A nanobody against a bacterial nucleotidyltransferase

The starting nanobody sat on a mostly helical face of a bacterial nucleotidyltransferase. Structures and outcomes alike were computed, with each effect judged by comparing predicted complexes, and nothing was measured.

Target sequence: MADTIVLGINLAPLQSAFKKFEQFRLHILDEQDRAGAIQAFEFCFELSWKTIKRILFQKGIDVRSPRDAFREAAANELIRDPKIWFQFIEKRNLTSHTYQEATALEIEKIFPLFSAEITHLLQQLIALHE

Starting nanobody: QVQLQESGGGLVQPGGSLRLSCAASGLVSSIGTMGWFRQAPGKEREFVAMINTVVGVTDYADSVKGRFTISRDNGKNTVYLQMDSLKPEDTAVYYCAADPGTDLRLNENSPTVSWGQGTQVTVSS

In silico complex, binder last:
């Protein structure tokens, strides 16, 4: 996979984080696997909103929070629906409670939707490069 | 709407190799995952392999791991299935599939999945 620079921002960190998240989430067999996937989810989520923030800044839009970033990202057609991304915030906030297996399983339920939304975000960002 | 065209099927002896190709056309920028399923006569269609079109992560059915390799040509929106060490039980019609999401293996029956017409692979013994 080649590096992609969009508006001066290298997408490789987000691409690498998402690749690791995909590898982990597709092969969850036990609690240890799930903990690893959740850690990858956390990292990928943080990189996604930080990357959105940097892209929006290059477009003249300065956002100060993940919620503002997702509203502006939707308005700029980088993501489909900010309310879906608000769900990701909620699951990200639960990650400090994964010592309870029920909480870890709850977080795992969002992984397919998160995977699809990050894929879409990366497709939109790559389209800007072109 | 995505159109998929398979090629590369045929007749091969056990232990032989084949390479399948699937070219995607139409609204290809919306594809999140591409992959292969197969259906033998009298059996249900089964997952073979998939690849994420953005980050290239792959997944395989246990029955083909180590023998089959899925890959993608970024410049042509084409995926390939390299099939080595073929066995009679690999005999089937192989279908290319594409989905906007990333769980093609789990989403097989979703209306979002686009399908090719299939290509016959026969391993004679």
């Amino acid at each position: 996979m080649a590096d992609t620079i969009v508006l001066g921002i290298n997408l490789a960190p987000l691409q690498s984080a998402f690749k690791k998240f995909e590898q982990f989430r597709l092969h969850i067999l036990d609690e240890q696997d799930r903990a690893g996937a959740i850690q990858a989810f956390e990292f990928c989520f943080e990189l996604s909103w930080k990357t959105i923030k940097r892209i929006l800044f290059q477009k003249g839009i300065d956002v100060r929070s993940p919620r503002d970033a997702f509203r502006e990202a939707a308005a700029n057609e980088l993501i489909r629906d900010p309310k879906i991304w608000f769900q990701f915030i909620e699951k990200r906030n639960l990650t400090s409670h994964t010592y309870q297996e029920a909480t870890a399983l709850e977080i795992e339920k969002i992984f397919p939707l998160f995977s699809a939304e990050i894929t879409h975000l990366l497709q939109q960002l790559i389209a800007l490069h072109e | 709407q995505v159109q998929l065209q398979e090629s590369g099927g045929g007749l091969v002896q056990p232990g032989g190799s084949l390479r399948l190709s699937c070219a995607a056309s139409g609204l290809v920028s919306s594809i999140g995952t591409m992959g292969w399923f197969r259906q033998a006569p009298g059996k249900e269609r089964e997952f073979v392999a998939m690849i994420n079109t953005v980050v290239g992560v792959t997944d395989y059915a246990d029955s083909v791991k180590g023998r089959f390799t899925i890959s993608r040509d970024n410049g042509k929106n084409t995926v390939y299935l390299q099939m080595d060490s073929l066995k009679p039980e690999d005999t089937a019609v192989y279908y290319c599939a594409a989905d906007p999401g990333t769980d093609l293996r789990l989403n097989e029956n979703s209306p979002t999945v686009s399908w090719g017409q299939g290509t016959q692979v026969t391993v004679s013994s």

Residues are numbered sequentially along each chain, without an antibody numbering scheme, and all substitutions were in the nanobody. Its CDR1 backbone hydrogen-bonded to target Gln123. CDR2 laid Val54, Val55 and Val57 against the helices carrying target Phe18 and Leu122, while Thr102 and Asp103 of CDR3 engaged target Arg25. This design was the current lead at the outset.

The first trial, T102P, replaced a CDR3 threonine that hydrogen-bonded to target Arg25 and Ser115 and rested against Thr119. Predicted binding was reduced. Proline lay against target Ser115 and Ala116 without those bonds, probably because it lacks a hydroxyl and constrains the backbone.

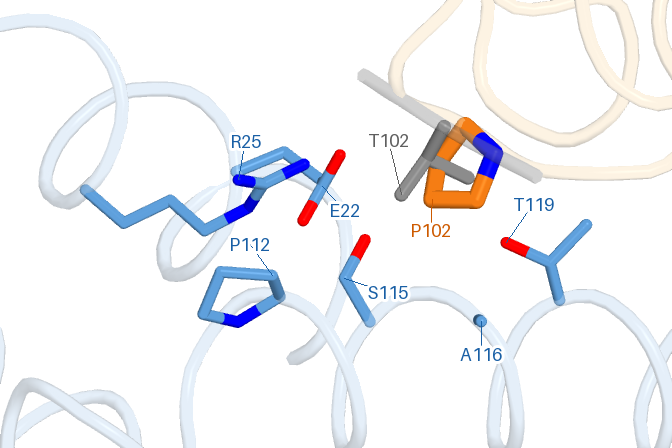
T102P, with the old side chain in gray, the new one in orange, and target residues including Arg25 and Ser115 in blue. Each close-up shows one of several predicted models, with close polar atoms joined by dashes; a bond that most other predictions lack is treated as absent in the text.

D59N removed the charge from a CDR2 aspartate that grazed target His27. Predicted binding was essentially unchanged. Asparagine brushed target Leu26 and His27, suggesting that charge mattered little at this edge.

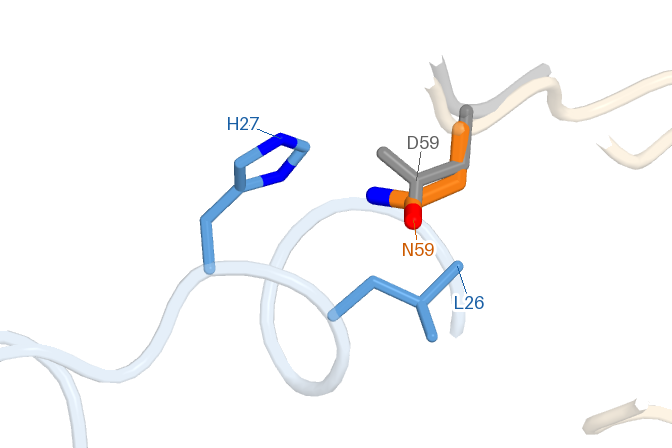
D59N beside target Leu26 and His27.

D103S replaced the CDR3 aspartate that formed a salt bridge with target Arg25. Computed binding went down sharply. Serine found no steady partner, and neighboring Thr102 lost its backbone bond to target Arg25 and its bond to Ser115. The aspartate may have helped position the whole loop.

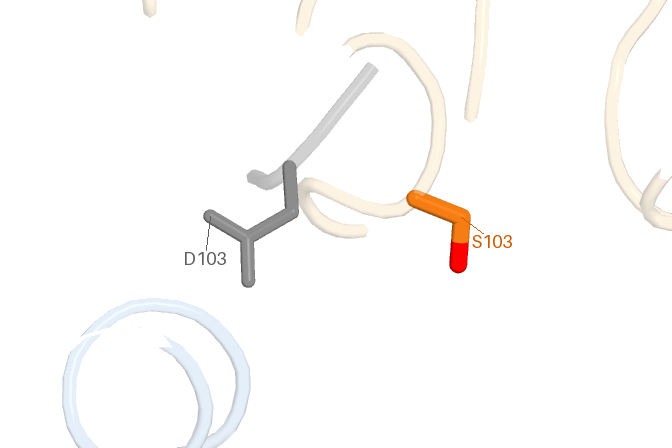
D103S, with the old binder superposed on the new pose and no target residue close enough to draw.

G32L+T102R+D103L changed a CDR1 glycine that skimmed target Thr119 and Gln123, along with both CDR3 partners of target Arg25. The variant came out far behind in the prediction. Leu32 and Leu103 found surfaces to lean on, but Arg102 lay near the like-charged target Arg80. Repulsion and lost polar bonds may both have contributed, though the substitutions could not be separated.

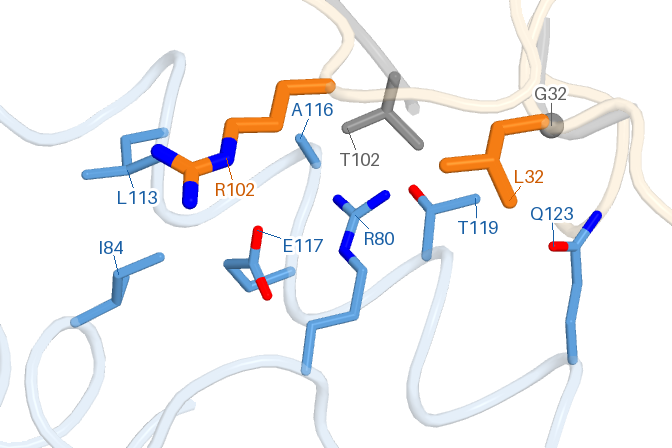
T102R and G32L near target Arg80, Thr119 and Gln123, with the old binder superposed on the new pose.

I31Y+V54Y+V55W introduced three aromatic residues. Ile31 had bonded through its backbone to target Gln123, Val54 had touched target Thr119, Leu122 and Gln123, and Val55 had touched target Met1, Gln15, Phe18 and Lys19. The combination was predicted to destabilize the complex severely. No reliable binding position emerged, perhaps because the rings were too bulky for the space against the helices.

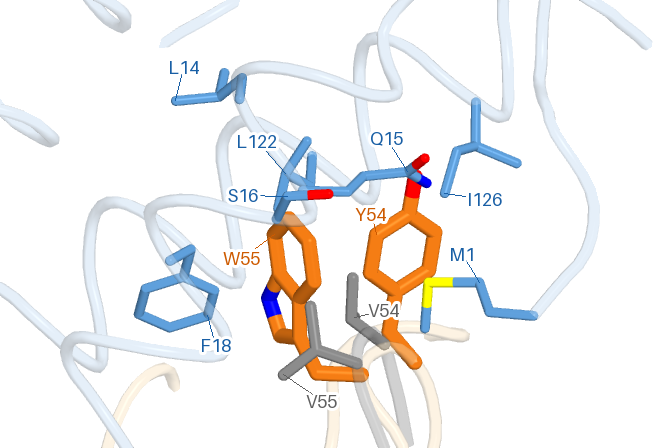
V55W and V54Y near target Phe18, Leu122 and Ile126, with the variant superposed on the earlier pose.

S29D+D59T+D103T altered CDR1 Ser29, whose backbone bonded to target Gln123, Asp59 beside target His27, and Asp103 opposite target Arg25. Predicted binding fell steeply, and the nanobody's placement became uncertain. Losing Asp103 was a plausible cause, since that alone had been costly, but the other substitutions may have contributed.

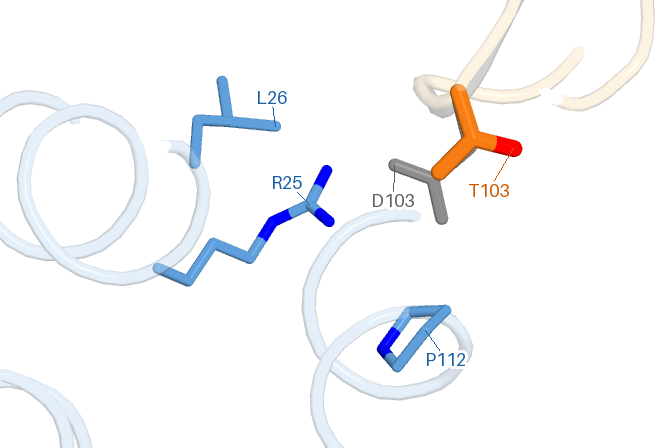
D103T with target Arg25, Leu26 and Pro112.

V55G removed the CDR2 side chain that nestled among target Met1, Gln15, Phe18 and Lys19. It scored far below the current lead, with no dependable pose. Glycine offers no side chain to bury and loosens a loop, so the valine probably served as a hydrophobic anchor.

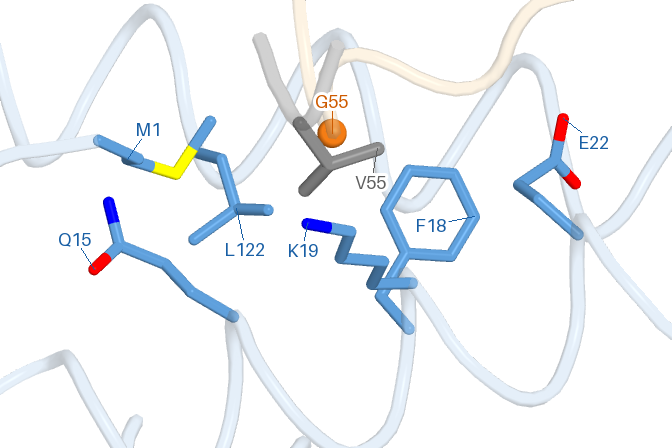
V55G near target Gln15, Phe18 and Lys19, with the variant superposed on the earlier pose.

V55I lengthened that same valine beside target Phe18 by one carbon. Computed binding stayed about level. Isoleucine touched target Phe18, Lys19 and Glu22, so the site seemed to accept either branched hydrophobic residue.

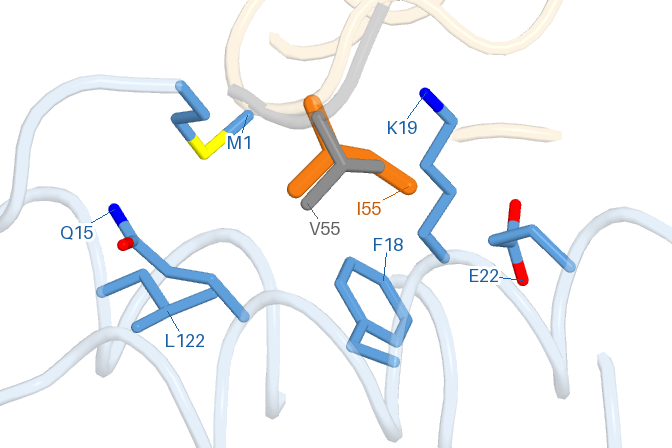
V55I among target Phe18, Lys19 and Glu22.

G32A+T53V+T102S changed the glycine skimming target Thr119 and Gln123, a CDR2 threonine grazing target Gln123, and the threonine bonded to target Arg25 and Ser115. The variant came out ahead in the prediction and became the current lead. Ala32 settled against target Thr119, while Val53 made only glancing contact. Ser102 kept the bonds to target Arg25 and reached the backbone of target Pro112. Nanobody Asn52 also bonded to target Thr119, as it had in several discarded variants. A closer fit was plausible, but this trial could not apportion the credit.

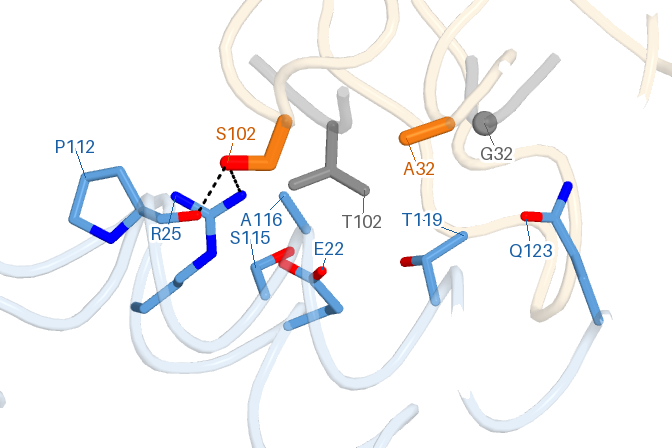
T102S and G32A with target Arg25, Pro112, Ser115 and Thr119.

G101A added a methyl group to a CDR3 glycine lightly touching target Ala116. Predicted binding was reduced. Alanine made the same faint contact, while Ser102 traded bonds to target Arg25 and Pro112 for one to Ser115. In this version of the loop, the methyl may have displaced its neighbor.

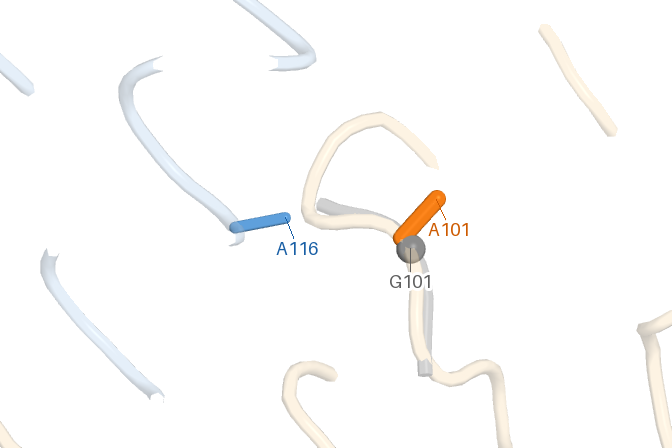
G101A beside target Ala116.

S29N+A32N+V54H changed a serine now only brushing target Gln123, the alanine against target Thr119, and the valine against target Thr119, Leu122 and Gln123. Computed binding dropped heavily, and no trustworthy pose remained. Larger, polar groups may have suited the snug sites at 32 and 54 poorly, although neither was tested alone.

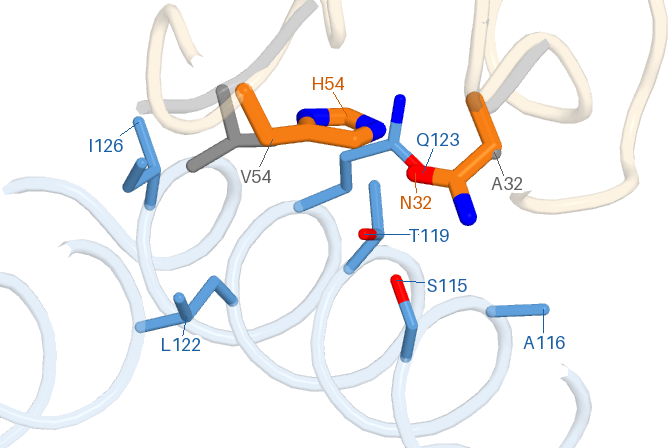
V54H and A32N near target Thr119, Leu122 and Gln123, with the variant superposed on the earlier pose.

D59N was tried on the current lead, where the aspartate still grazed target His27. The prediction hardly moved. Asparagine brushed target Leu26, and the salt bridge between nanobody Asp103 and target Arg25 disappeared, hinting that the bridge alone did not explain that aspartate's value.

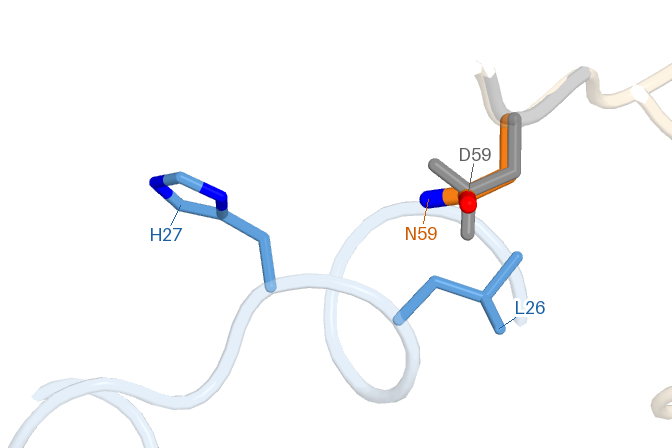
D59N with target Leu26 and His27.

I31K put a positive charge in CDR1, where isoleucine bonded through its backbone to target Gln123. The substitution was predicted to destabilize the complex greatly, leaving the pose unresolved. Lysine could in principle make the same backbone bond, so the branched side chain may have supported the loop's shape.

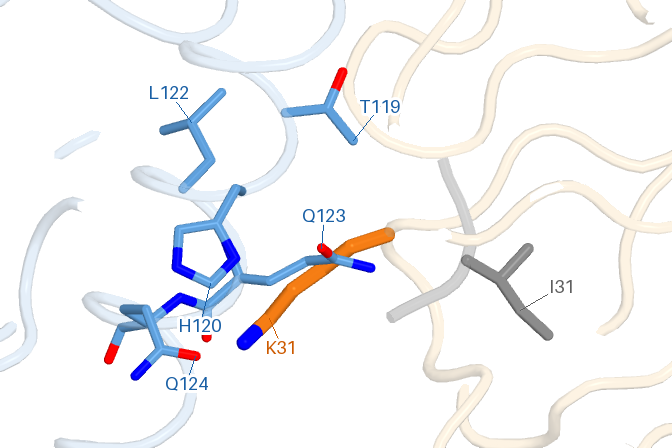
I31K near target His120, Gln123 and Gln124, with the variant superposed on the earlier pose.

L106K replaced a CDR3 leucine that had no persistent target contact. It scored above the current lead and was carried forward. Lysine had no steady partner either, so contacts did not explain the gain.

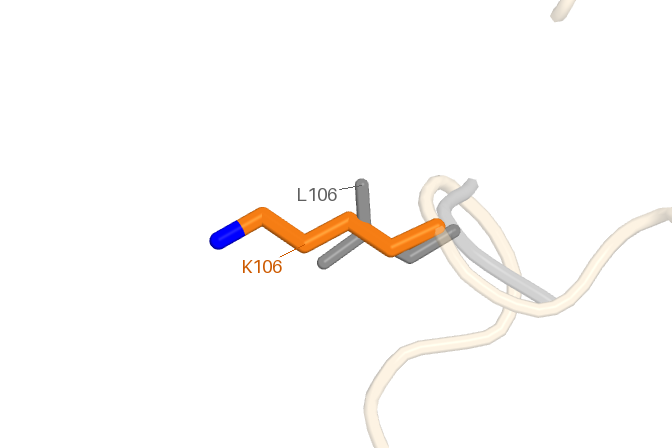
L106K, with no target residue close enough to draw.

E108P replaced a CDR3 glutamate that likewise had no stable hold on the target. Predicted binding was improved, and the proline was kept. It made no lasting contact itself, but Ser102 exchanged bonds to target Arg25 and Pro112 for one to the backbone of target Ala116, and the Asp103 salt bridge was lost. Proline may have stiffened the loop in a different arrangement.

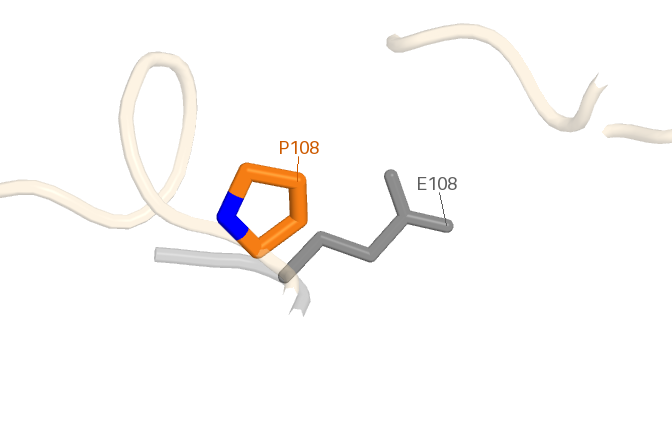
E108P, with no target residue close enough to draw.

G101A was then made in the loop carrying Lys106 and Pro108, where the glycine still grazed target Ala116. Computed binding went up, and the variant became the current lead. Alanine brushed target Pro112 and Ala116, while Ser102 lost its bond to the latter. These contacts explained little, but the altered loop may have accommodated a methyl that the earlier one could not.

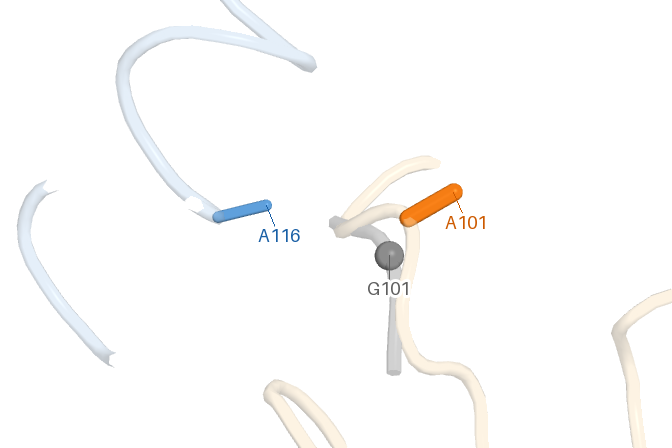
G101A next to target Ala116.

A32G removed the CDR1 methyl resting against target Thr119. The variant came out far behind in the prediction. Glycine only skimmed target Thr119 and Gln123, and contacts from nanobody Met50 to target Leu26 and from Ser102 to target Ala116 vanished. The alanine probably filled a small gap and steadied the wider interface.

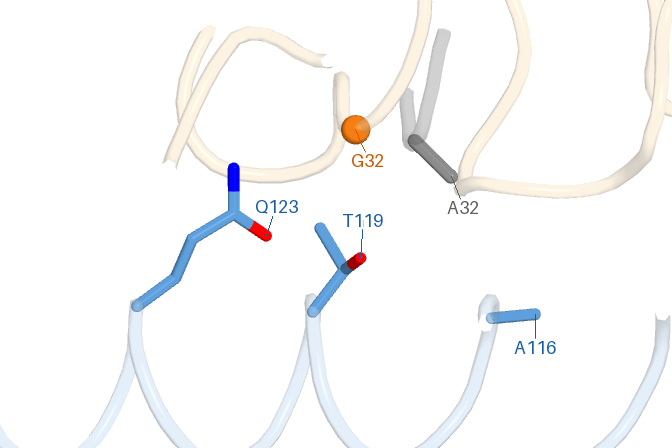
A32G with target Ala116, Thr119 and Gln123.

The best design therefore carried G32A+T53V+G101A+T102S+L106K+E108P. It scored far above the starting nanobody, and its interface was predicted with confidence.

Final nanobody: QVQLQESGGGLVQPGGSLRLSCAASGLVSSIATMGWFRQAPGKEREFVAMINVVVGVTDYADSVKGRFTISRDNGKNTVYLQMDSLKPEDTAVYYCAADPASDLRKNPNSPTVSWGQGTQVTVSS

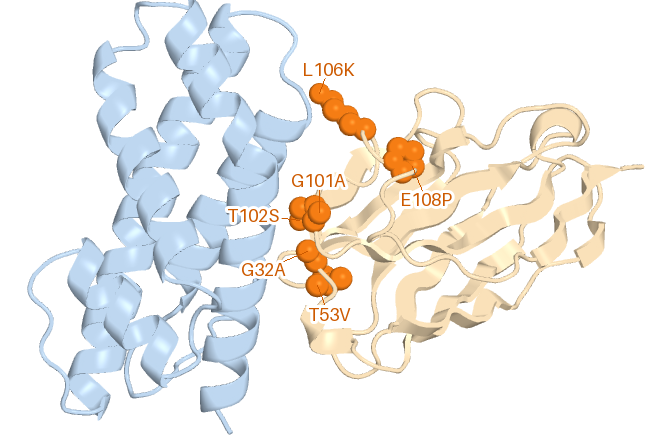
The final complex, with the target in pale blue, the nanobody in pale orange, and side chains that differ from the start as orange spheres.

Against this target, the predictions favored compact hydrophobic side chains on the helices: valine or isoleucine at nanobody position 55 beside target Phe18 and Lys19, with Val54 retained against target Leu122 and Val57 against target Glu22. They favored Ala32 against target Thr119, which also bonded to nanobody Asn52, and Ile31 with its backbone bond to target Gln123. In CDR3 they favored a small hydroxyl-bearing residue at 102, near target Arg25 and Ser115, and aspartate at 103, even though it ended against target Pro112 without its salt bridge. Lys106 and Pro108 helped without steady contact, and Ala101 helped only once they were present. Position 59 tolerated aspartate or asparagine.

The predictions disfavored glycine at 32 or 55, lysine at 31, proline at 102, and every variant that gave up Asp103. Combinations placing bulky or polar groups at 32, 54 or 55 also fared poorly, though their individual effects remained unknown.